Designing a minibinder for a YCII-related protein

The target is a YCII-related domain-containing protein from an uncultured Thermomicrobiales bacterium, or possibly one domain of it: MVLLMEARPSSRIGQDKEGVIGMALFAVVLEFSNDTERRGEVRPAHRQYLATLLEEGKLQQSGPFTDDTGALLIYDAADIAEVQEILSNDPYTPAGIIVGATIKEWNVVISRLEDKDKRP

The starting design is a 92-residue minibinder: SLYPDAGALSEAEKEELYQLFFKNSFVFLAYMKAFLKLVESGDPDDQARAEDYRRFFRDMFERYGDDERKMESLFSLVSEEEKREFFRLVYR

Predicted complex (target, then binder):
Amino acid sequence: MVLLMEARPSSRIGQDKEGVIGMALFAVVLEFSNDTERRGEVRPAHRQYLATLLEEGKLQQSGPFTDDTGALLIYDAADIAEVQEILSNDPYTPAGIIVGATIKEWNVVISRLEDKDKRP
Amino acid sequence: SLYPDAGALSEAEKEELYQLFFKNSFVFLAYMKAFLKLVESGDPDDQARAEDYRRFFRDMFERYGDDERKMESLFSLVSEEEKREFFRLVYR
């Protein structure tokens, strides 16, 4: 792994030669502004950002609520500060689309997808 | 641009954005980073936008700078070094 310029340096990883910083899952409920036209204009950039996070293993699932009021995202992060850093880099943030965020660390106790075999 | 023109914000719009900063510190972090980029730019239009953001931030601190809880929340994602540089550039 290259120690290049992640938005936050990998100081958590580099702080402990032997230690493994435990990753946790965070459920994030976003509230969207009512400006649906603006949200649609920014959506391609937002989705590209989410695709990058998915590729990096930082996003597990994401989708808007069916009533179009917001979205649920499941992040894989070291702590809440990292989740907030990820949100700060989301194109929706400076565009004023995200007007609320509830962030909760959670444990998956029961899951249909817990051991889904996606690996060959 | 994804960022609003700070010079064109109404008083109500400014107050809404300040409220978002205090409620969701990641919003402030995004705007702080964008402001710092404008300051470093060689483009005259970016320098004009940076000056509008200076006034916008100064107004926020004049109004809320004595509220210790809000200020602690606002800078919760910002190092002391970044905070010092930000203030230096806002009050330049």

The binder's second helix lies against a helical stretch of the target that includes Gln84, Glu85, Ser88 and Asn89, and also meets the target's Thr93 and Pro94. Binder Leu20 reaches a neighboring strand at target Val99, while the binder's N-terminal loop runs past target Arg38, Val42 and Pro94. All structures and binding changes here are computed by a model that judges predicted interfaces, and none is measured. Each round makes one or two substitutions in the best design so far, called the parent.

1. Leu29, in the binder's second helix, rests against target Ser88. What effect does Leu29Phe have on affinity? Predicted affinity decreases sharply, and the parent stays. The variant has no reliable bound pose, so its contacts are unknown. A rigid aromatic ring may be too bulky where the two helices meet.

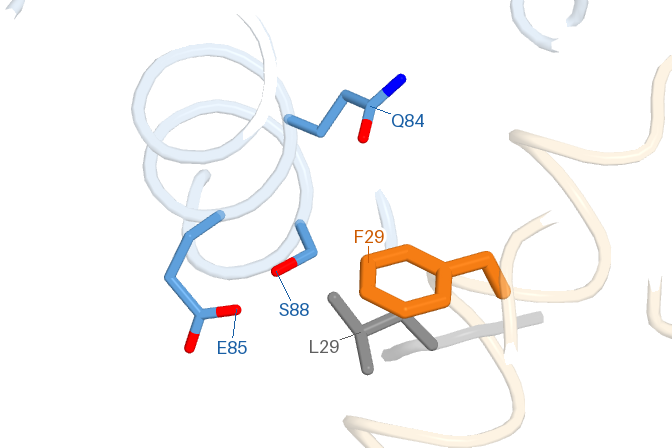
Leu29Phe near target Gln84, Glu85 and Ser88, with the old side chain gray, the new one orange and target residues blue. Each close-up shows one of several predicted models, with close polar atoms joined by dashes; some don't hold up in repeat predictions, and the text doesn't count them.

2. Pro4, in the binder's N-terminal loop, only grazes target Pro94. Does Pro4Leu weaken the hold on the target? Yes, the predicted hold is greatly reduced, and the substitution is set aside. The model cannot place this variant with confidence. Proline restricts the backbone, and freeing the loop may be costly in this particular parent, though no contacts are available to confirm that.

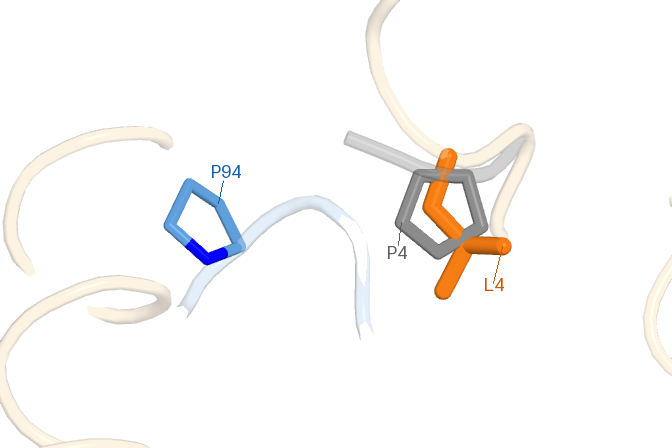
Pro4Leu near target Pro94, with the variant overlaid on the parent's pose.

3. Binder Tyr3 packs against target Pro94, and Ser25, in the second helix, brushes target Gln84. What happens to binding with Tyr3Trp/Ser25Thr? Predicted binding deteriorates severely, so neither is kept. No dependable pose emerges. The larger ring could crowd the loop, or threonine's branch could disturb the helix, but the two effects cannot be separated.

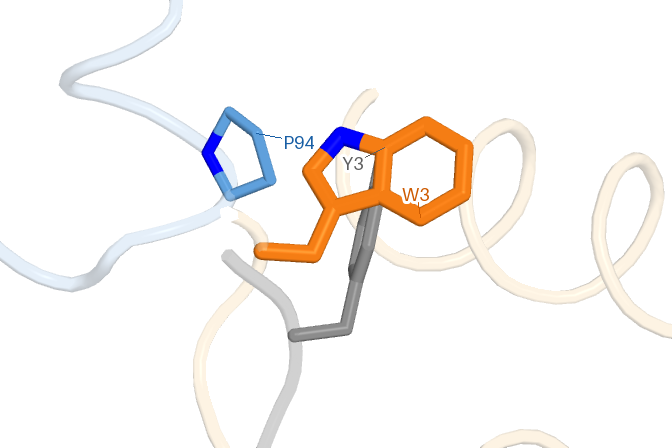
Tyr3Trp beside target Pro94.

4. Lys33, in the binder's second helix, forms a salt bridge with target Glu85 and a hydrogen bond to target Asn89. How does Lys33His affect affinity? Predicted affinity falls steeply, and the parent stands. The binder's position becomes uncertain. Histidine is shorter than lysine and mostly uncharged at neutral pH, so it probably makes a poor partner for the glutamate.

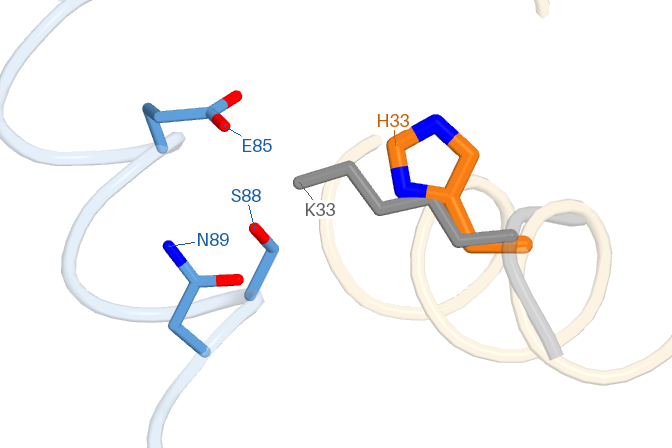
Lys33His near target Glu85, Ser88 and Asn89, with the variant overlaid on the parent's pose.

5. Asn24, in the loop before the binder's second helix, makes only glancing contact with target Val99, Gly100 and Ala101. Does Asn24Gln loosen the binder's hold? No, the predicted hold becomes much firmer, and this variant becomes the parent. Gln24 packs against Ala101 and hydrogen bonds to its backbone. The extra methylene likely lets the amide reach a strand that asparagine could only approach. Elsewhere, binder Ala30 picks up target Thr93 and Pro94, Phe26 loses target Ile98, and Tyr31 loses its hydrogen bond to the target's Pro94 backbone.

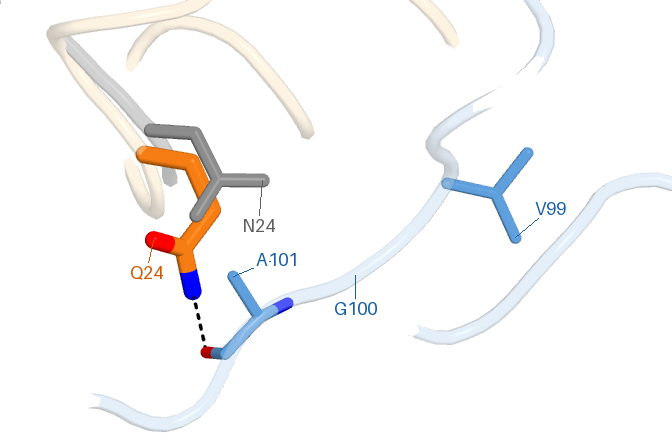
Asn24Gln alongside target Val99, Gly100 and Ala101.

6. Phe26, in the binder's second helix, sits among target Gln84, Leu87, Ser88, Thr93 and Ala101, while Asp52, in the third helix, has no lasting target contact. What happens when the binder carries Phe26Trp/Asp52Glu? Predicted binding improves, and both are carried forward. Trp26 keeps the old contacts and adds target Ile98 and Ile103, although binder Gln24 loses its packing against Ala101. Glu52 stays clear of the target. The larger ring plausibly fills a mostly hydrophobic pocket better, but neither substitution is tested alone, so the gain belongs to the pair.

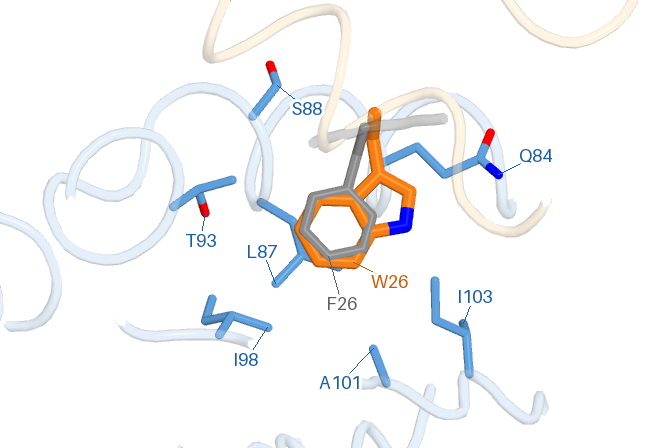
Phe26Trp among target Gln84, Leu87, Ser88, Thr93, Ile98, Ala101 and Ile103.

7. Ala30, one helical turn beyond the binder's Trp26, touches target Ser88, Thr93 and Pro94. What does Ala30Trp do to affinity? Predicted affinity drops a long way, and alanine is retained. The model finds no convincing pose. If a single methyl group already meets three target residues, there is probably no room for an indole.

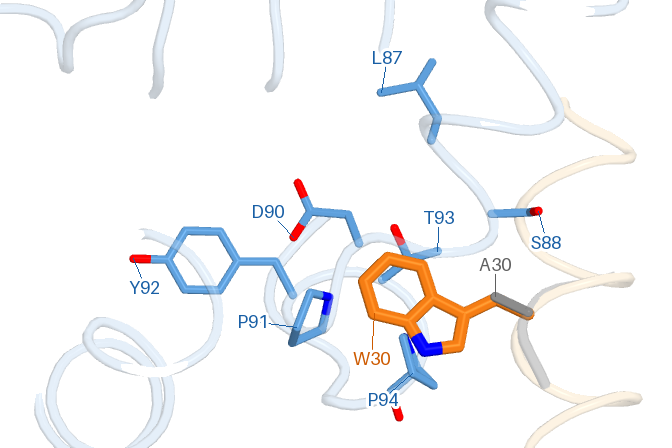
Ala30Trp near target Leu87, Ser88, Thr93 and Pro94, with the variant overlaid on the parent's pose.

8. Glu13, in the binder's first helix, makes no sustained contact with the target. Does Glu13Gln reduce the hold? No, the predicted hold is essentially unaffected, and the parent stays. Gln13 does not engage the target either, so a charge this far from the interface seems to matter little.

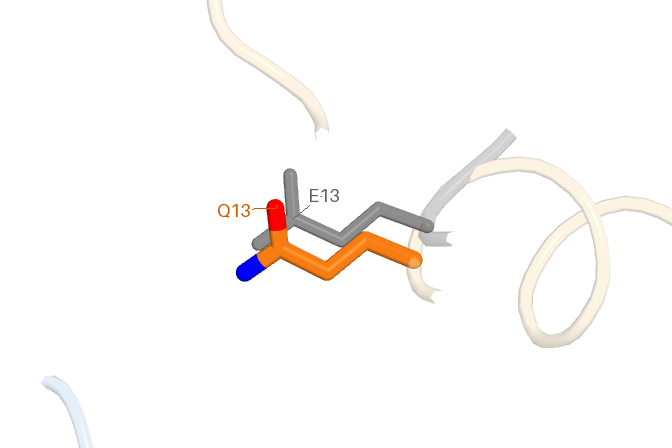
Glu13Gln, with no target residue close enough to be drawn.

9. Tyr31, in the binder's second helix, lies against target Pro94. What becomes of binding with Tyr31Glu? Predicted binding deteriorates greatly, and the substitution is dropped. Glu31 still packs against Pro94, so the mere presence of a contact does not explain the result. Aromatic rings stack well on proline, whereas a carboxylate there may give up water without gaining a charged partner.

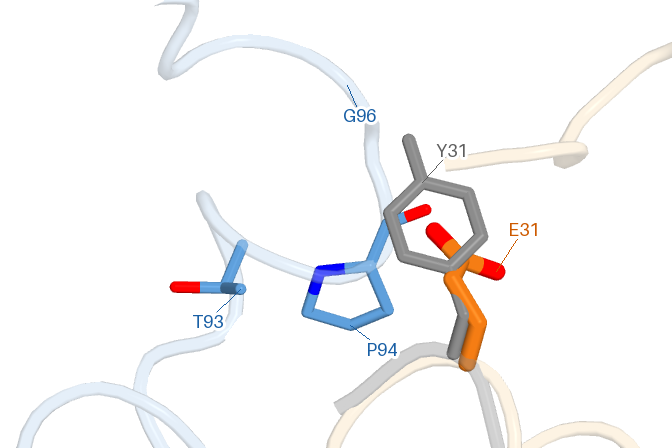
Tyr31Glu near target Thr93, Pro94 and Gly96.

10. The parent still has Tyr31 against target Pro94. How does Tyr31Asp change affinity? Predicted affinity decreases sharply, and tyrosine remains. Asp31 scarcely reaches Pro94, the pose shifts, and binder Gln24 regains its packing against target Ala101. Aspartate likely shares glutamate's drawbacks while covering even less of the proline.

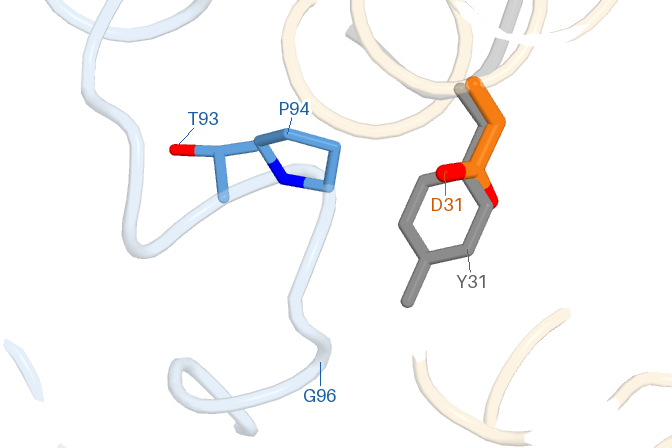
Tyr31Asp near target Thr93, Pro94 and Gly96.

11. Binder Leu2 makes a backbone hydrogen bond to target Arg38, and Tyr31 rests on target Pro94. Does Leu2Trp/Tyr31Ser weaken the hold? Yes, the predicted hold is much weaker, and neither is kept. Trp2 packs against target Val42 and Ala45 but lacks the bond to Arg38, while Ser31 has no steady contact. Losing the tyrosine ring is a plausible cause given the previous two rounds, though Trp2 may contribute too.

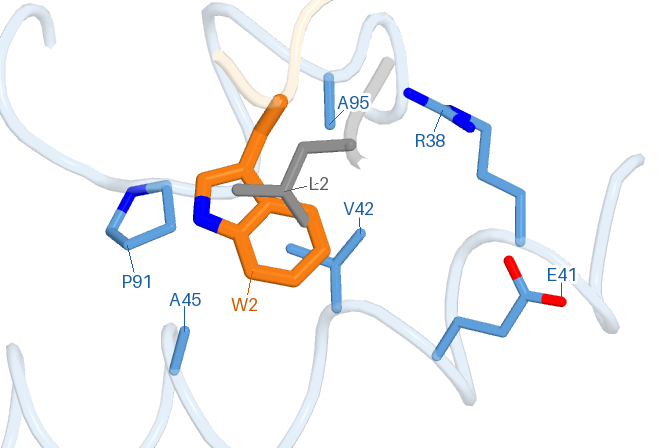
Leu2Trp near target Arg38, Glu41, Val42 and Ala45, with the old binder overlaid on the new pose.

12. Binder Lys33 now pairs with target Glu85 and hydrogen bonds to target Ser88 and Asn89. What happens to binding with Lys33Arg? Predicted binding stays about level, so the parent is retained. Arg33 keeps the salt bridge without the two hydrogen bonds, and binder Gln24 again packs against target Ala101. Taken with the histidine result in an earlier parent, this suggests that a long, positively charged side chain is the main requirement.

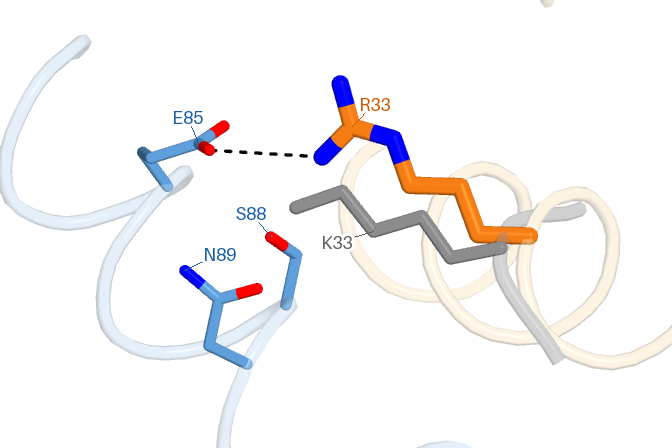
Lys33Arg near target Glu85, Ser88 and Asn89.

13. Binder Tyr31 contacts target Pro94, and Leu77, in a later binder loop, contacts target Gln84. What is the effect of Tyr31Trp/Leu77Ile on affinity? Predicted affinity falls steeply, and both are discarded. Trp31 keeps Pro94 and adds a hydrogen bond to the target's Thr93 backbone, while Ile77 only skims Gln84. Tryptophan may fit less well than tyrosine despite that bond, or the lost leucine packing may be responsible. This round cannot distinguish them.

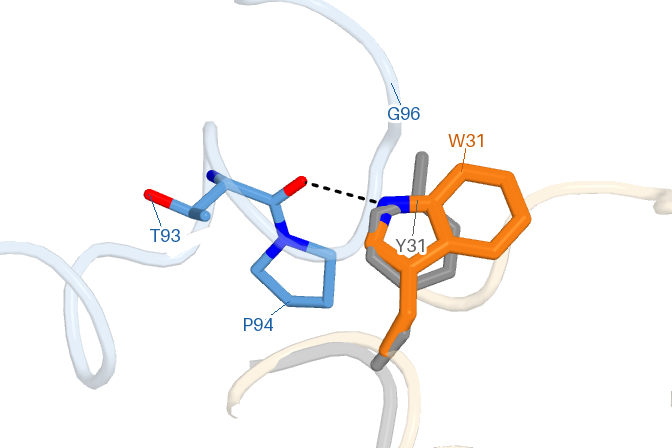
Tyr31Trp near target Thr93, Pro94 and Gly96.

14. In the current parent, binder Pro4 packs against target Pro94. Does Pro4Leu reduce the hold in this setting? No, the predicted hold becomes firmer, and this variant becomes the parent. Leu4 forms a backbone-to-backbone hydrogen bond with Pro94 and packs against target Ala95 and Gly96, while binder Tyr3 gains packing on Pro94. Unlike proline, leucine has a backbone NH to donate. The same substitution fares very badly in round 2, so perhaps the freer loop helps only once the substitutions from rounds 5 and 6 have steadied the binder.

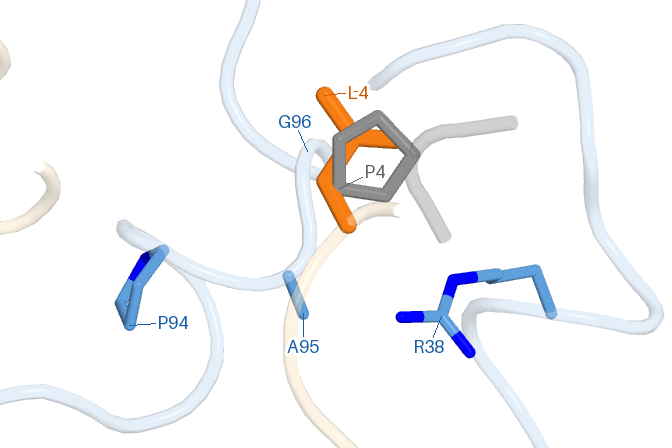
Pro4Leu near target Arg38, Pro94, Ala95 and Gly96.

15. Binder Tyr3 hydrogen bonds through its backbone to target Arg38 and packs against target Pro94. What happens to binding with Tyr3Ala? Predicted binding stays roughly level, and the parent stands. Ala3 keeps the backbone bond but loses Pro94, and binder Trp26 loses target Ser88. In this parent, the backbone at position 3 seems to matter more than the ring.

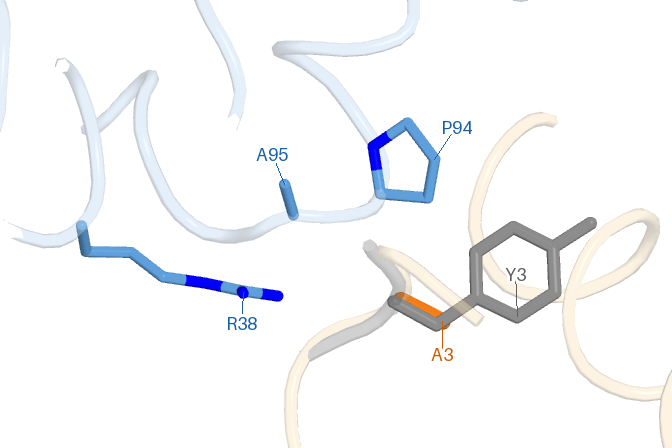
Tyr3Ala near target Arg38, Pro94 and Ala95.

16. Binder Leu29 rests against target Ser88, while the binder's own Arg88, in its fifth helix, has no consistent target contact. How does Leu29Val/Arg88Tyr affect affinity? There is no discernible effect on predicted affinity, and the parent stays. Val29 still meets target Ser88, and Tyr88 does not engage the target. Unless the two effects cancel, position 29 appears to accept a smaller aliphatic side chain, in contrast to the phenylalanine of round 1.

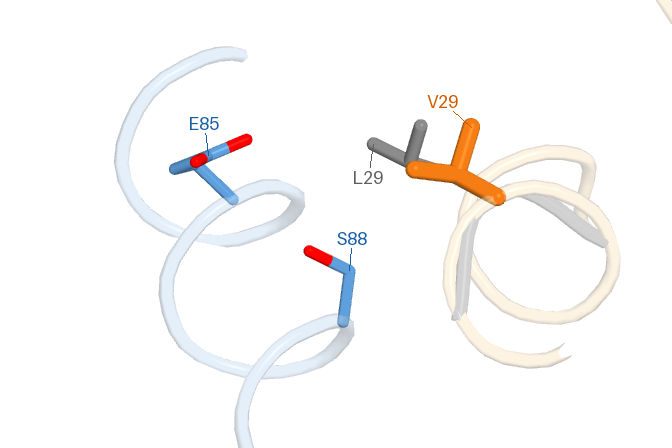
Leu29Val near target Glu85 and Ser88.

The best design is the one from round 14, carrying Pro4Leu/Asn24Gln/Phe26Trp/Asp52Glu. It has a confidently modelled interface and is predicted to bind far better than the start: SLYLDAGALSEAEKEELYQLFFKQSWVFLAYMKAFLKLVESGDPDDQARAEEYRRFFRDMFERYGDDERKMESLFSLVSEEEKREFFRLVYR

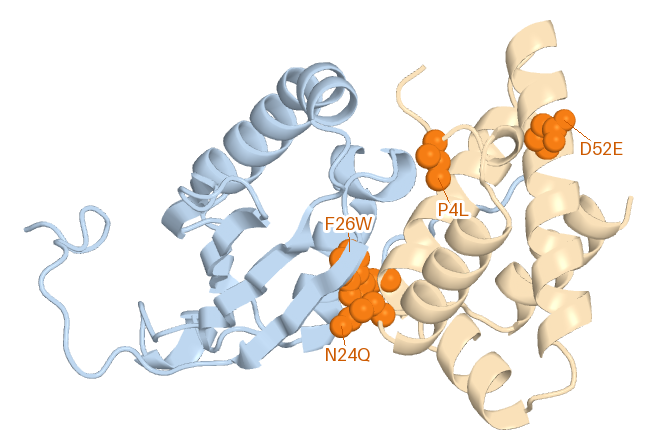
The final complex, with the target pale blue, the binder pale orange and the side chains that differ from the start as orange spheres.

The predictions favor a binder whose second helix carries the interface. Position 26 suits a large aromatic side chain in the pocket lined by target Leu87, Ile98, Ala101 and Ile103, although tryptophan is tested only alongside Asp52Glu. Position 24 favors glutamine, long enough to hydrogen bond to the target's Ala101 backbone. Position 31 favors tyrosine, which in the final model covers target Pro94 and hydrogen bonds to the target's Gly96 backbone. Position 33 wants lysine or arginine opposite target Glu85.

Around these, the predictions favor alanine at binder position 30, leucine or valine at 29, and an N-terminal loop whose backbone bonds to target Arg38 and Pro94, with leucine at 4 helping only in the later parent. They disfavor bulky rings at 29 and 30, acidic side chains at 31 and histidine at 33.